# Side-chain changes in a minibinder for the molybdopterin synthase sulfur carrier subunit

This site asks a binder to cover exposed aromatic and aliphatic side chains while accommodating the polar groups around them, including loop backbones that need hydrogen-bond partners once water is displaced. The target is the molybdopterin synthase sulfur carrier subunit from Halieaceae, and the binder has 94 residues.

Target sequence: MIKVLFFGQVRELLGCDEKRIPFDSASADLDGLQAVLCADGGDAWREVLQQENMIRAVNQEVASGNPPLTDGDEVAFFPPVTGG

Starting binder: SNSNLKLSESTQELANRAMRYGREQGDTELGFDLAMIATSLGLLAKEKGIAVDENIDKISDEVIDEFLENIDKEEGVSDKAKEVAREALEERLQ

In silico complex, binder last:
């Protein structure tokens, strides 16, 4: 299982603070995991998770590009705080 | 896309240090709240055309002052995270 966490406005817009996704060939890298989340959540989740200001972290380190994932990994999605 | 927000390496490292601080405090929510704050500080500095490095001490006083004026308005992070961030930034200004 991959543990997925949501923070800030992302958490509020999705109405979700945590989700668990099976680790398999579809979720074997960060982009694949995000596609699974969007497929499960539909257009509302796509609209939120595909925002340009989305930050992705793997095991509490900001991810660059599309790193591979391992079973038991923790992935987080969060935005910058909004100014104003 | 597969890389939604492009952060400078220094802004990424500041966010990583924030999450590490949360782990050290036993408070993961605090760590991610501070990472969101750190990212916003890095983006503000970039908007002002100021180089941001991994050391908060090198961020200009102007960027820090503007950031502190707006931090209390943020709704996506805890009051505890705002206070921790404010104290760190105010110490740098002294």
């Amino acid at each position: 299982m991959i543990k997925v966490l949501f923070f800030g406005q992302v958490r509020e817009l999705l109405g979700c603070d945590e989700k668990r996704i099976p680790f398999d060939s579809a979720s074997a890298d960060l982009d694949g995991l995000q596609a699974v989340l969007c497929a499960d959540g539909g257009d509302a989740w796509r609209e939120v998770l595909q925002q340009e200001n989305m930050i992705r972290a793997v095991n509490q380190e900001v991810a660059s590009g599309n790193p591979p994932l391992t079973d038991g990994d923790e992935v987080a999605f969060f935005p910058p705080v909004t100014g104003g | 896309s597969n890389s939604n927000l492009k952060l400078s390496e220094s802004t990424q490292e500041l966010a990583n240090r924030a999450m590490r601080y949360g782990r050290e405090q036993g408070d993961t929510e605090l760590g991610f709240d501070l990472a969101m704050i750190a990212t916003s500080l890095g983006l503000l500095a970039k908007e002002k055309g100021i180089a941001v490095d991994e050391n908060i001490d090198k961020i200009s006083d102007e960027v820090i002052d503007e950031f502190l004026e707006n931090i209390d308005k943020e709704e996506g992070v805890s009051d505890k995270a705002k206070e921790v961030a404010r104290e760190a930034l105010e110490e740098r200004l002294q």

All structures and binding effects here are inferred by computation, not observed. Each variant is built on the working design, the best so far, and compared with it. Residues belong to the binder unless marked as the target's.

## Ser3Ala+Phe32Tyr

In the Ser3Ala+Phe32Tyr variant, predicted binding is about as strong as in the starting design. On helix 2, Tyr32 keeps the ring's contacts with target Phe7, Gln60, Ala76 and Phe78 and adds a hydrogen bond to target Glu74. In the N-terminal loop, Ala3 meets target Gln50, while Asn2 leaves target Asp31. Gains and losses may cancel, and neither change is kept.

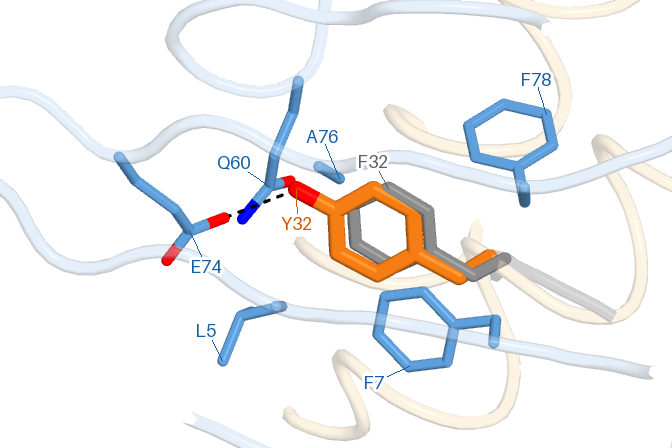
Phe32Tyr near target Phe7, Glu74 and Phe78, with the old side chain gray, the new one orange and target residues blue. Dashes in these pictures mark polar contacts in a single prediction; the description keeps to bonds found in a majority of the models.

## Met19Leu+Glu29Arg

The prediction for Met19Leu+Glu29Arg is that binding goes up. Leu19, on helix 1, stays against target Gln60 and Glu61 but gives up target Ala57, while Gln12 and Arg23 gain hydrogen bonds to the target backbone. Arg29, on helix 2, replaces a salt bridge to target Arg11 with a like-charge pairing. Better seating of helix 1 may outweigh that repulsion. Both changes enter the working design.

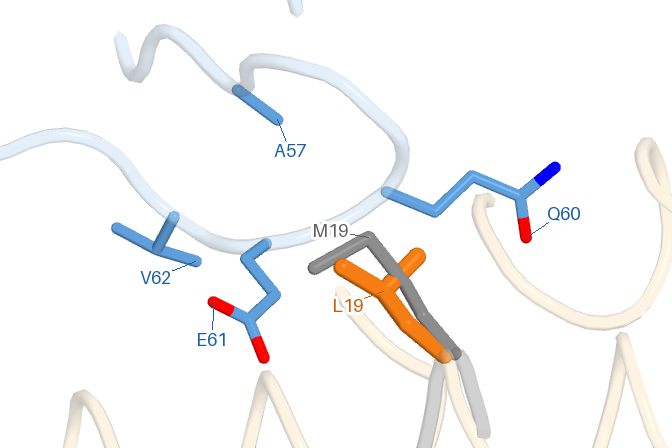
Met19Leu beside target Ala57, Gln60, Glu61 and Val62.

## Ser40Pro+Glu74Tyr+Val77Ile

In this binder, Ser40Pro+Glu74Tyr+Val77Ile sharply reduces predicted binding. All three new side chains touch target Val81, but Ser40's hydrogen bond to that residue's backbone disappears, as do Glu74's bonds to target Thr82. Proline may also strain helix 2. The variant is dropped.

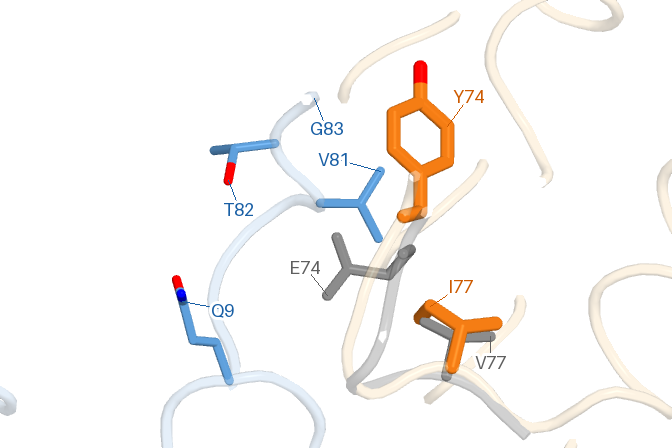
Glu74Tyr and Val77Ile with target Val81, Thr82 and Gly83.

## Ser60Pro+Glu74Phe

The Ser60Pro+Glu74Phe variant is expected to bind more avidly than the working design. Loop residue Phe74 gives up glutamate's hydrogen bonds to target Thr82 but offers target Val81 a nonpolar neighbor. Met36 and Glu75 gain backbone bonds to target Val81 and Thr82, respectively, suggesting a better fit for the target's tail. Pro60 has no lasting target contact, though it could stiffen its loop. Both changes carry forward.

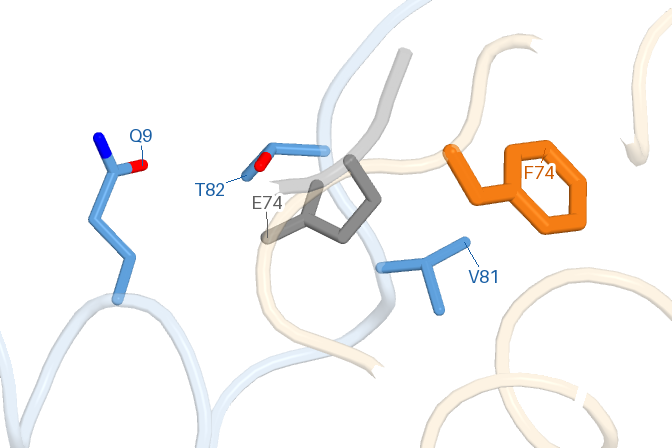
Glu74Phe near target Gln9, Val81 and Thr82.

## Arg23Ser+Phe74His

Judged against the working design, Arg23Ser+Phe74His has a looser predicted hold. The short Ser23 hardly reaches target Gln60, losing arginine's packing and its hydrogen bond to that backbone. His74 still meets target Val81, with a more polar ring. Either change could be responsible, and neither stays.

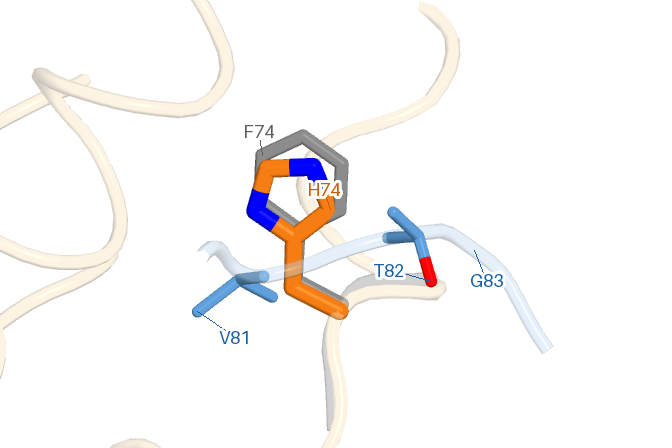
Phe74His beside target Val81, Thr82 and Gly83.

## Ser1Leu+Phe32Val

With Ser1Leu+Phe32Val, the modelled association is far weaker. Val32 retains target Phe7 and Phe78 but loses target Gln60 and Ala76, probably leaving the ring's space underfilled. Leu1 loses only glancing contacts at the chain's tip. The working design stands.

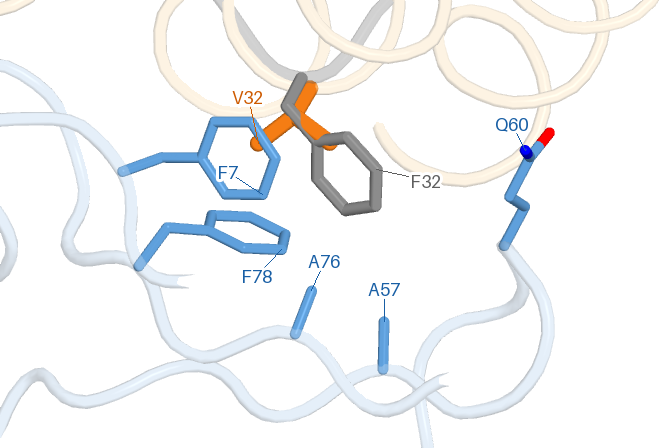
Phe32Val among target Phe7, Gln60, Ala76 and Phe78.

## Leu19Tyr+Ala35Val+Phe74Leu

For Leu19Tyr+Ala35Val+Phe74Leu, computed binding is far down, and the variant is discarded. Beforehand, Leu19 lies against target Gln60 and Glu61, Ala35 against target Phe78, and Phe74 against target Val81. Added bulk at 19 or 35 might crowd the interface, but no reliable bound arrangement emerges to support that explanation.

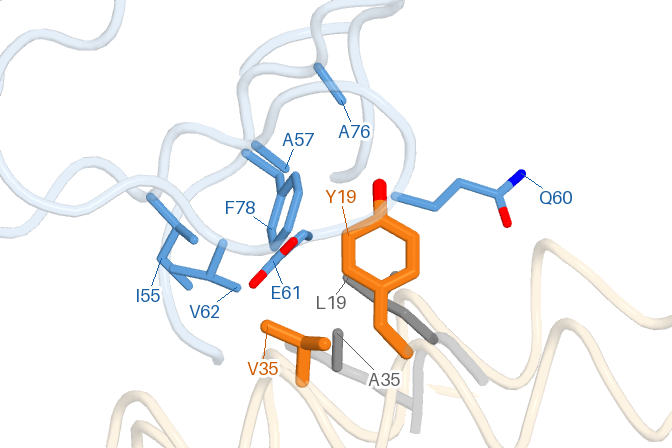
Leu19Tyr and Ala35Val with target Gln60, Glu61 and Phe78.

## Ser10Gly+Lys46Glu+Lys58Leu

Together, Ser10Gly+Lys46Glu+Lys58Leu boost predicted binding. The positions lie in helix 1, helix 2 and a loop, and none consistently touches the target before or after, so contacts do not explain the gain. All three join the working design.

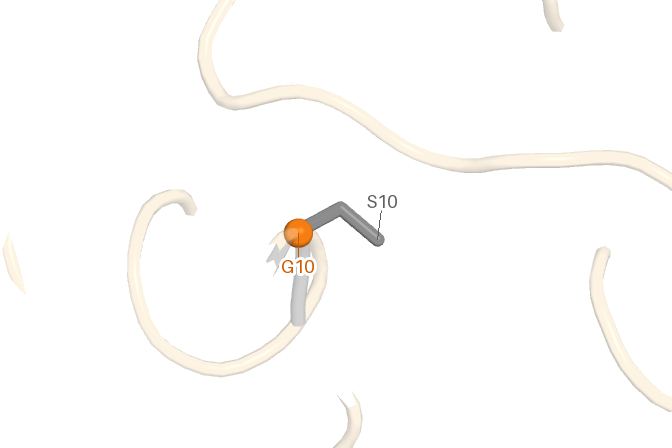
Ser10Gly, with no target residue near enough to draw.

## Arg29Val+Lys73Arg+Glu75Phe

The Arg29Val+Lys73Arg+Glu75Phe variant is predicted to bind much as the working design does. Val29 removes the like charge near target Arg11 but only grazes target Phe7, and Arg73, on helix 3, loses target Gly84. Loop residue Phe75 keeps the backbone bond to target Thr82 and adds packing there. These trades may balance, and none is adopted.

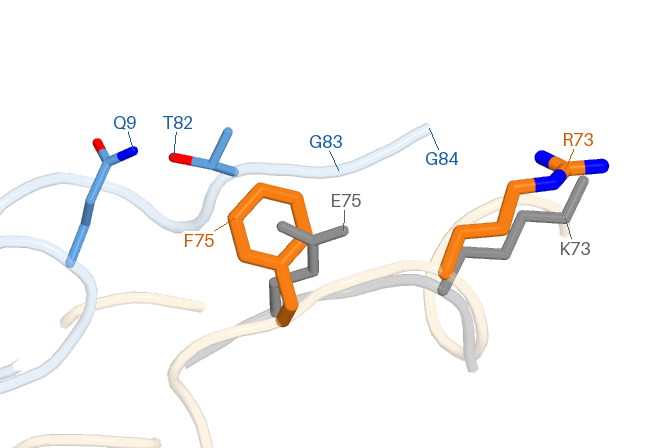
Glu75Phe and Lys73Arg near target Thr82, Gly83 and Gly84.

## Gln12Met+Phe32Thr+Glu75Thr

Against the working design, Gln12Met+Phe32Thr+Glu75Thr has a looser computed grip. Met12 touches target Val62 without glutamine's hydrogen bond. The small, polar Thr32 loses target Ala57, Gln60 and Ala76, and Thr75 swaps the backbone pairing with target Thr82 for a side-chain bond. Each loss could contribute, and the variant is set aside.

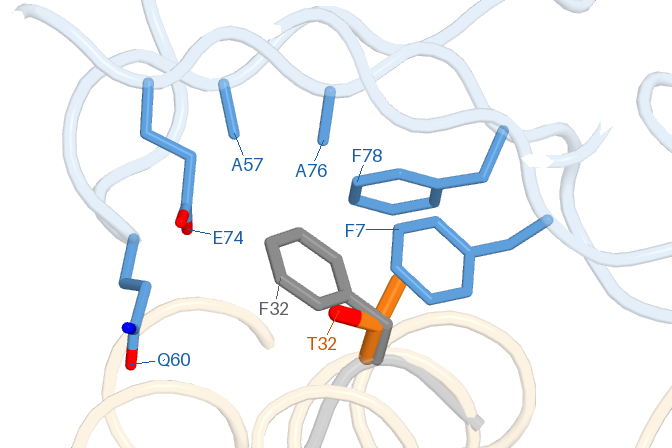
Phe32Thr among target Phe7, Ala57, Gln60, Ala76 and Phe78.

## Asn16Ile+Phe74Asp

In the Asn16Ile+Phe74Asp variant, predicted binding is far weaker. On helix 1, Ile16 cannot reproduce asparagine's hydrogen bond to the backbone of target Val62, while Asp74 puts a charge against nonpolar target Val81. Leu5 also loses its backbone bonds to target Glu52 and Met54. Neither change is retained.

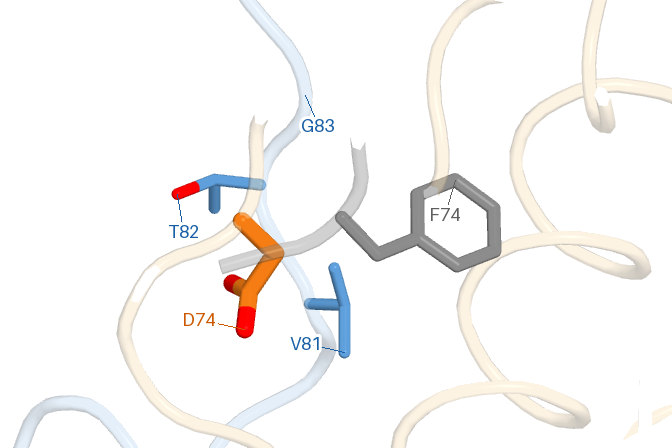
Phe74Asp beside target Val81, Thr82 and Gly83.

## Thr39Trp+Glu75Ser+Gly76Gln

The call for Thr39Trp+Glu75Ser+Gly76Gln is a steep fall in predicted binding. Trp39, on helix 2, touches target Ile55 and Pro80 as threonine does, but its bulk may displace Leu5, which loses target Ile55 and a backbone bond to target Met54. Ser75 loses its backbone bond to target Thr82, although Gln76 gains a hydrogen bond to that residue. All three are dropped.

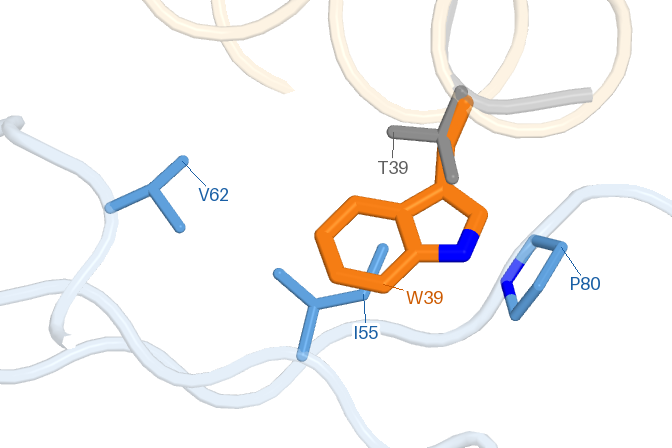
Thr39Trp near target Ile55, Val62 and Pro80.

## Asn4Val+Phe32Asp+Met36Leu

In this binder, Asn4Val+Phe32Asp+Met36Leu greatly reduces computed binding and is not kept. Originally, Asn4 meets target Met54 and Arg56, while Phe32 and Met36 both cover target Phe7 and Phe78. Burying aspartate there would plausibly be costly, but the complex is too uncertain for new contacts to be assigned.

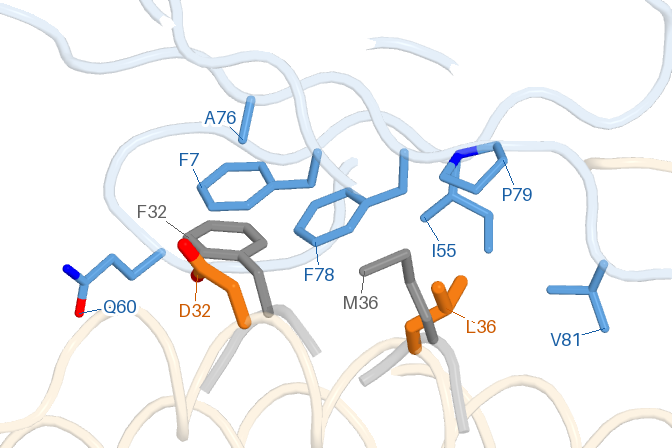
Met36Leu and Phe32Asp with target Phe7, Phe78 and Pro79.

## Phe32Ala+Phe74His

The Phe32Ala+Phe74His variant is expected to bind far less avidly. Of the ring's partners, Ala32 keeps only target Phe7, probably leaving a gap. His74 remains against target Val81, but Met36 loses its backbone bond there. The working design is unchanged.

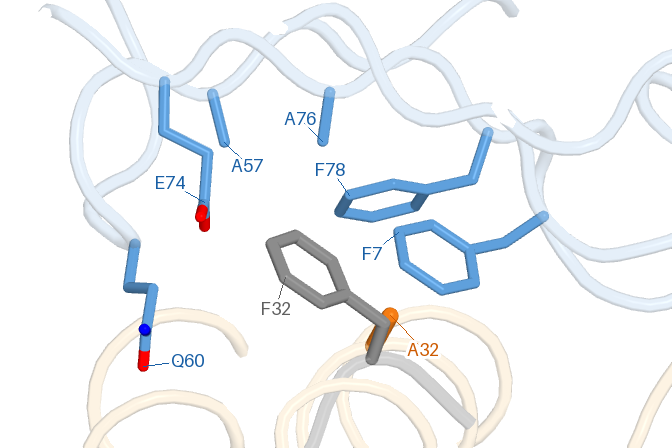
Phe32Ala among target Phe7, Ala57, Ala76 and Phe78.

## Asn4Ser+Phe32Met

Compared with the working design, Asn4Ser+Phe32Met has a looser modelled hold. Met32 preserves the ring's contacts except target Ala57, though a flexible chain may fit less snugly than a flat ring. Ser4 keeps target Arg56 but loses target Met54, so the cause may be shared. Neither carries forward.

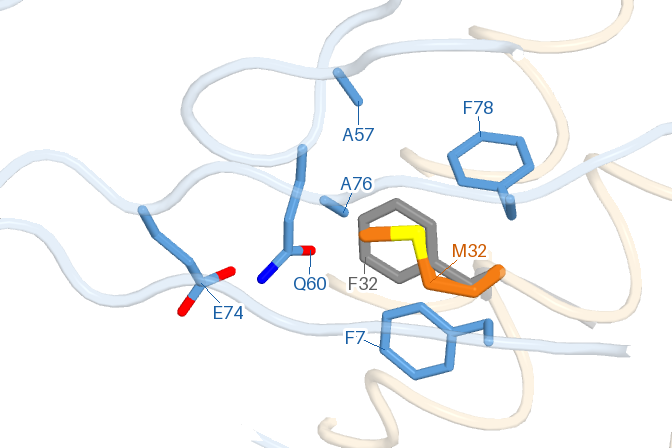
Phe32Met near target Phe7, Ala57, Gln60 and Phe78.

## Asn4Glu+Leu5Phe+Gln12Leu

With Asn4Glu+Leu5Phe+Gln12Leu, the predicted association is weaker. Glu4 leaves the target, and Phe5 only brushes it, losing leucine's backbone bonds and its packing against target Ile55 and Pro80. Leu12 cannot form glutamine's bond to target Val62. These lost attachments likely matter, and the variant is discarded.

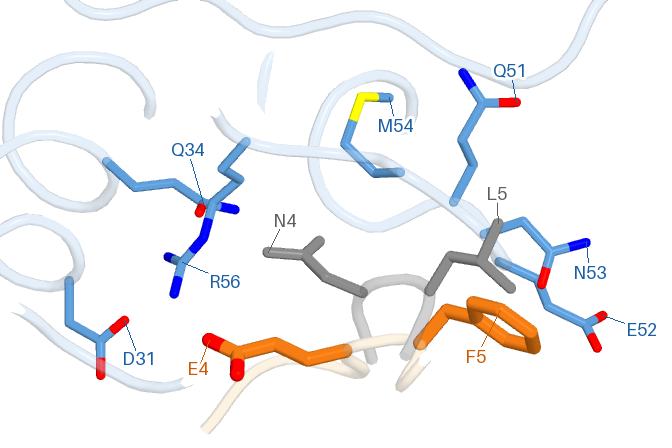
Leu5Phe and Asn4Glu with target Glu52, Asn53, Met54 and Arg56.

## Leu7Glu+Phe32Ile+Phe74Trp

For Leu7Glu+Phe32Ile+Phe74Trp, predicted binding is sharply down. Ile32 reaches only target Phe7 and Phe78, suggesting that hydrophobicity alone cannot replace the ring. Trp74 still touches target Val81. In the N-terminal loop, Glu7 loses leucine's faint contacts and nearby Leu5 loses its backbone bonds. None of the changes stays.

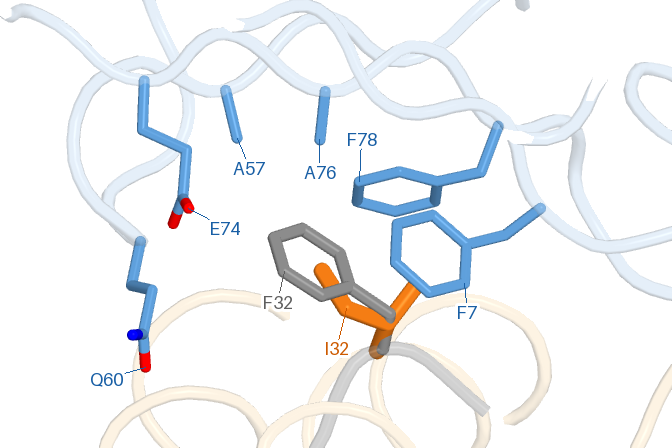
Phe32Ile among target Phe7, Gln60, Ala76 and Phe78.

## The final design and the target's preferences

The best design carries Ser10Gly+Met19Leu+Glu29Arg+Lys46Glu+Lys58Leu+Ser60Pro+Glu74Phe and is predicted to bind far better than the start.

Final binder: SNSNLKLSEGTQELANRALRYGREQGDTRLGFDLAMIATSLGLLAEEKGIAVDENIDLIPDEVIDEFLENIDKFEGVSDKAKEVAREALEERLQ

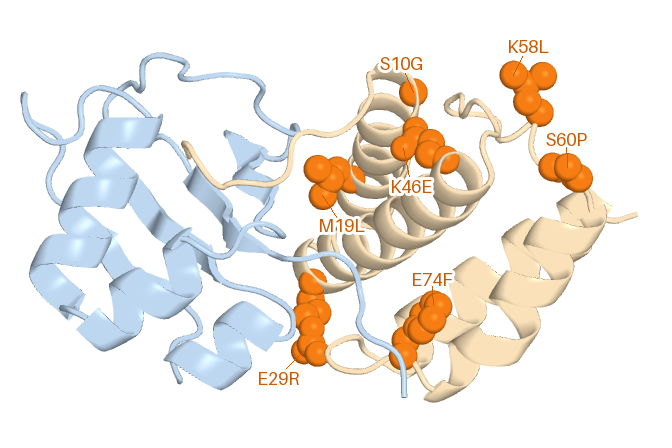
The final complex, with the target pale blue, the binder pale orange and side chains that differ from the start as orange spheres.

No change is tested alone, so preferences at single positions are inferences. The predictions favor an aromatic ring at 32, phenylalanine or tyrosine, against target Phe7 and Phe78, with Ala35, Met36 and Thr39 completing that face. Along the target's tail, they favor Phe74 beside target Val81, supported by hydrogen bonds to the target backbone from Met36, Ser40 and residue 75. They also favor polar side chains at 12, 16 and 23 that reach the backbone of target Val62 and Gln60, and Leu5 paired with target Glu52 and Met54. A salt bridge from position 29 appears dispensable.

The predictions argue against nonaromatic residues at 32, added bulk at 35 or 39, proline at 40, histidine or aspartate at 74, and changes that pull the N-terminal loop away from the target backbone.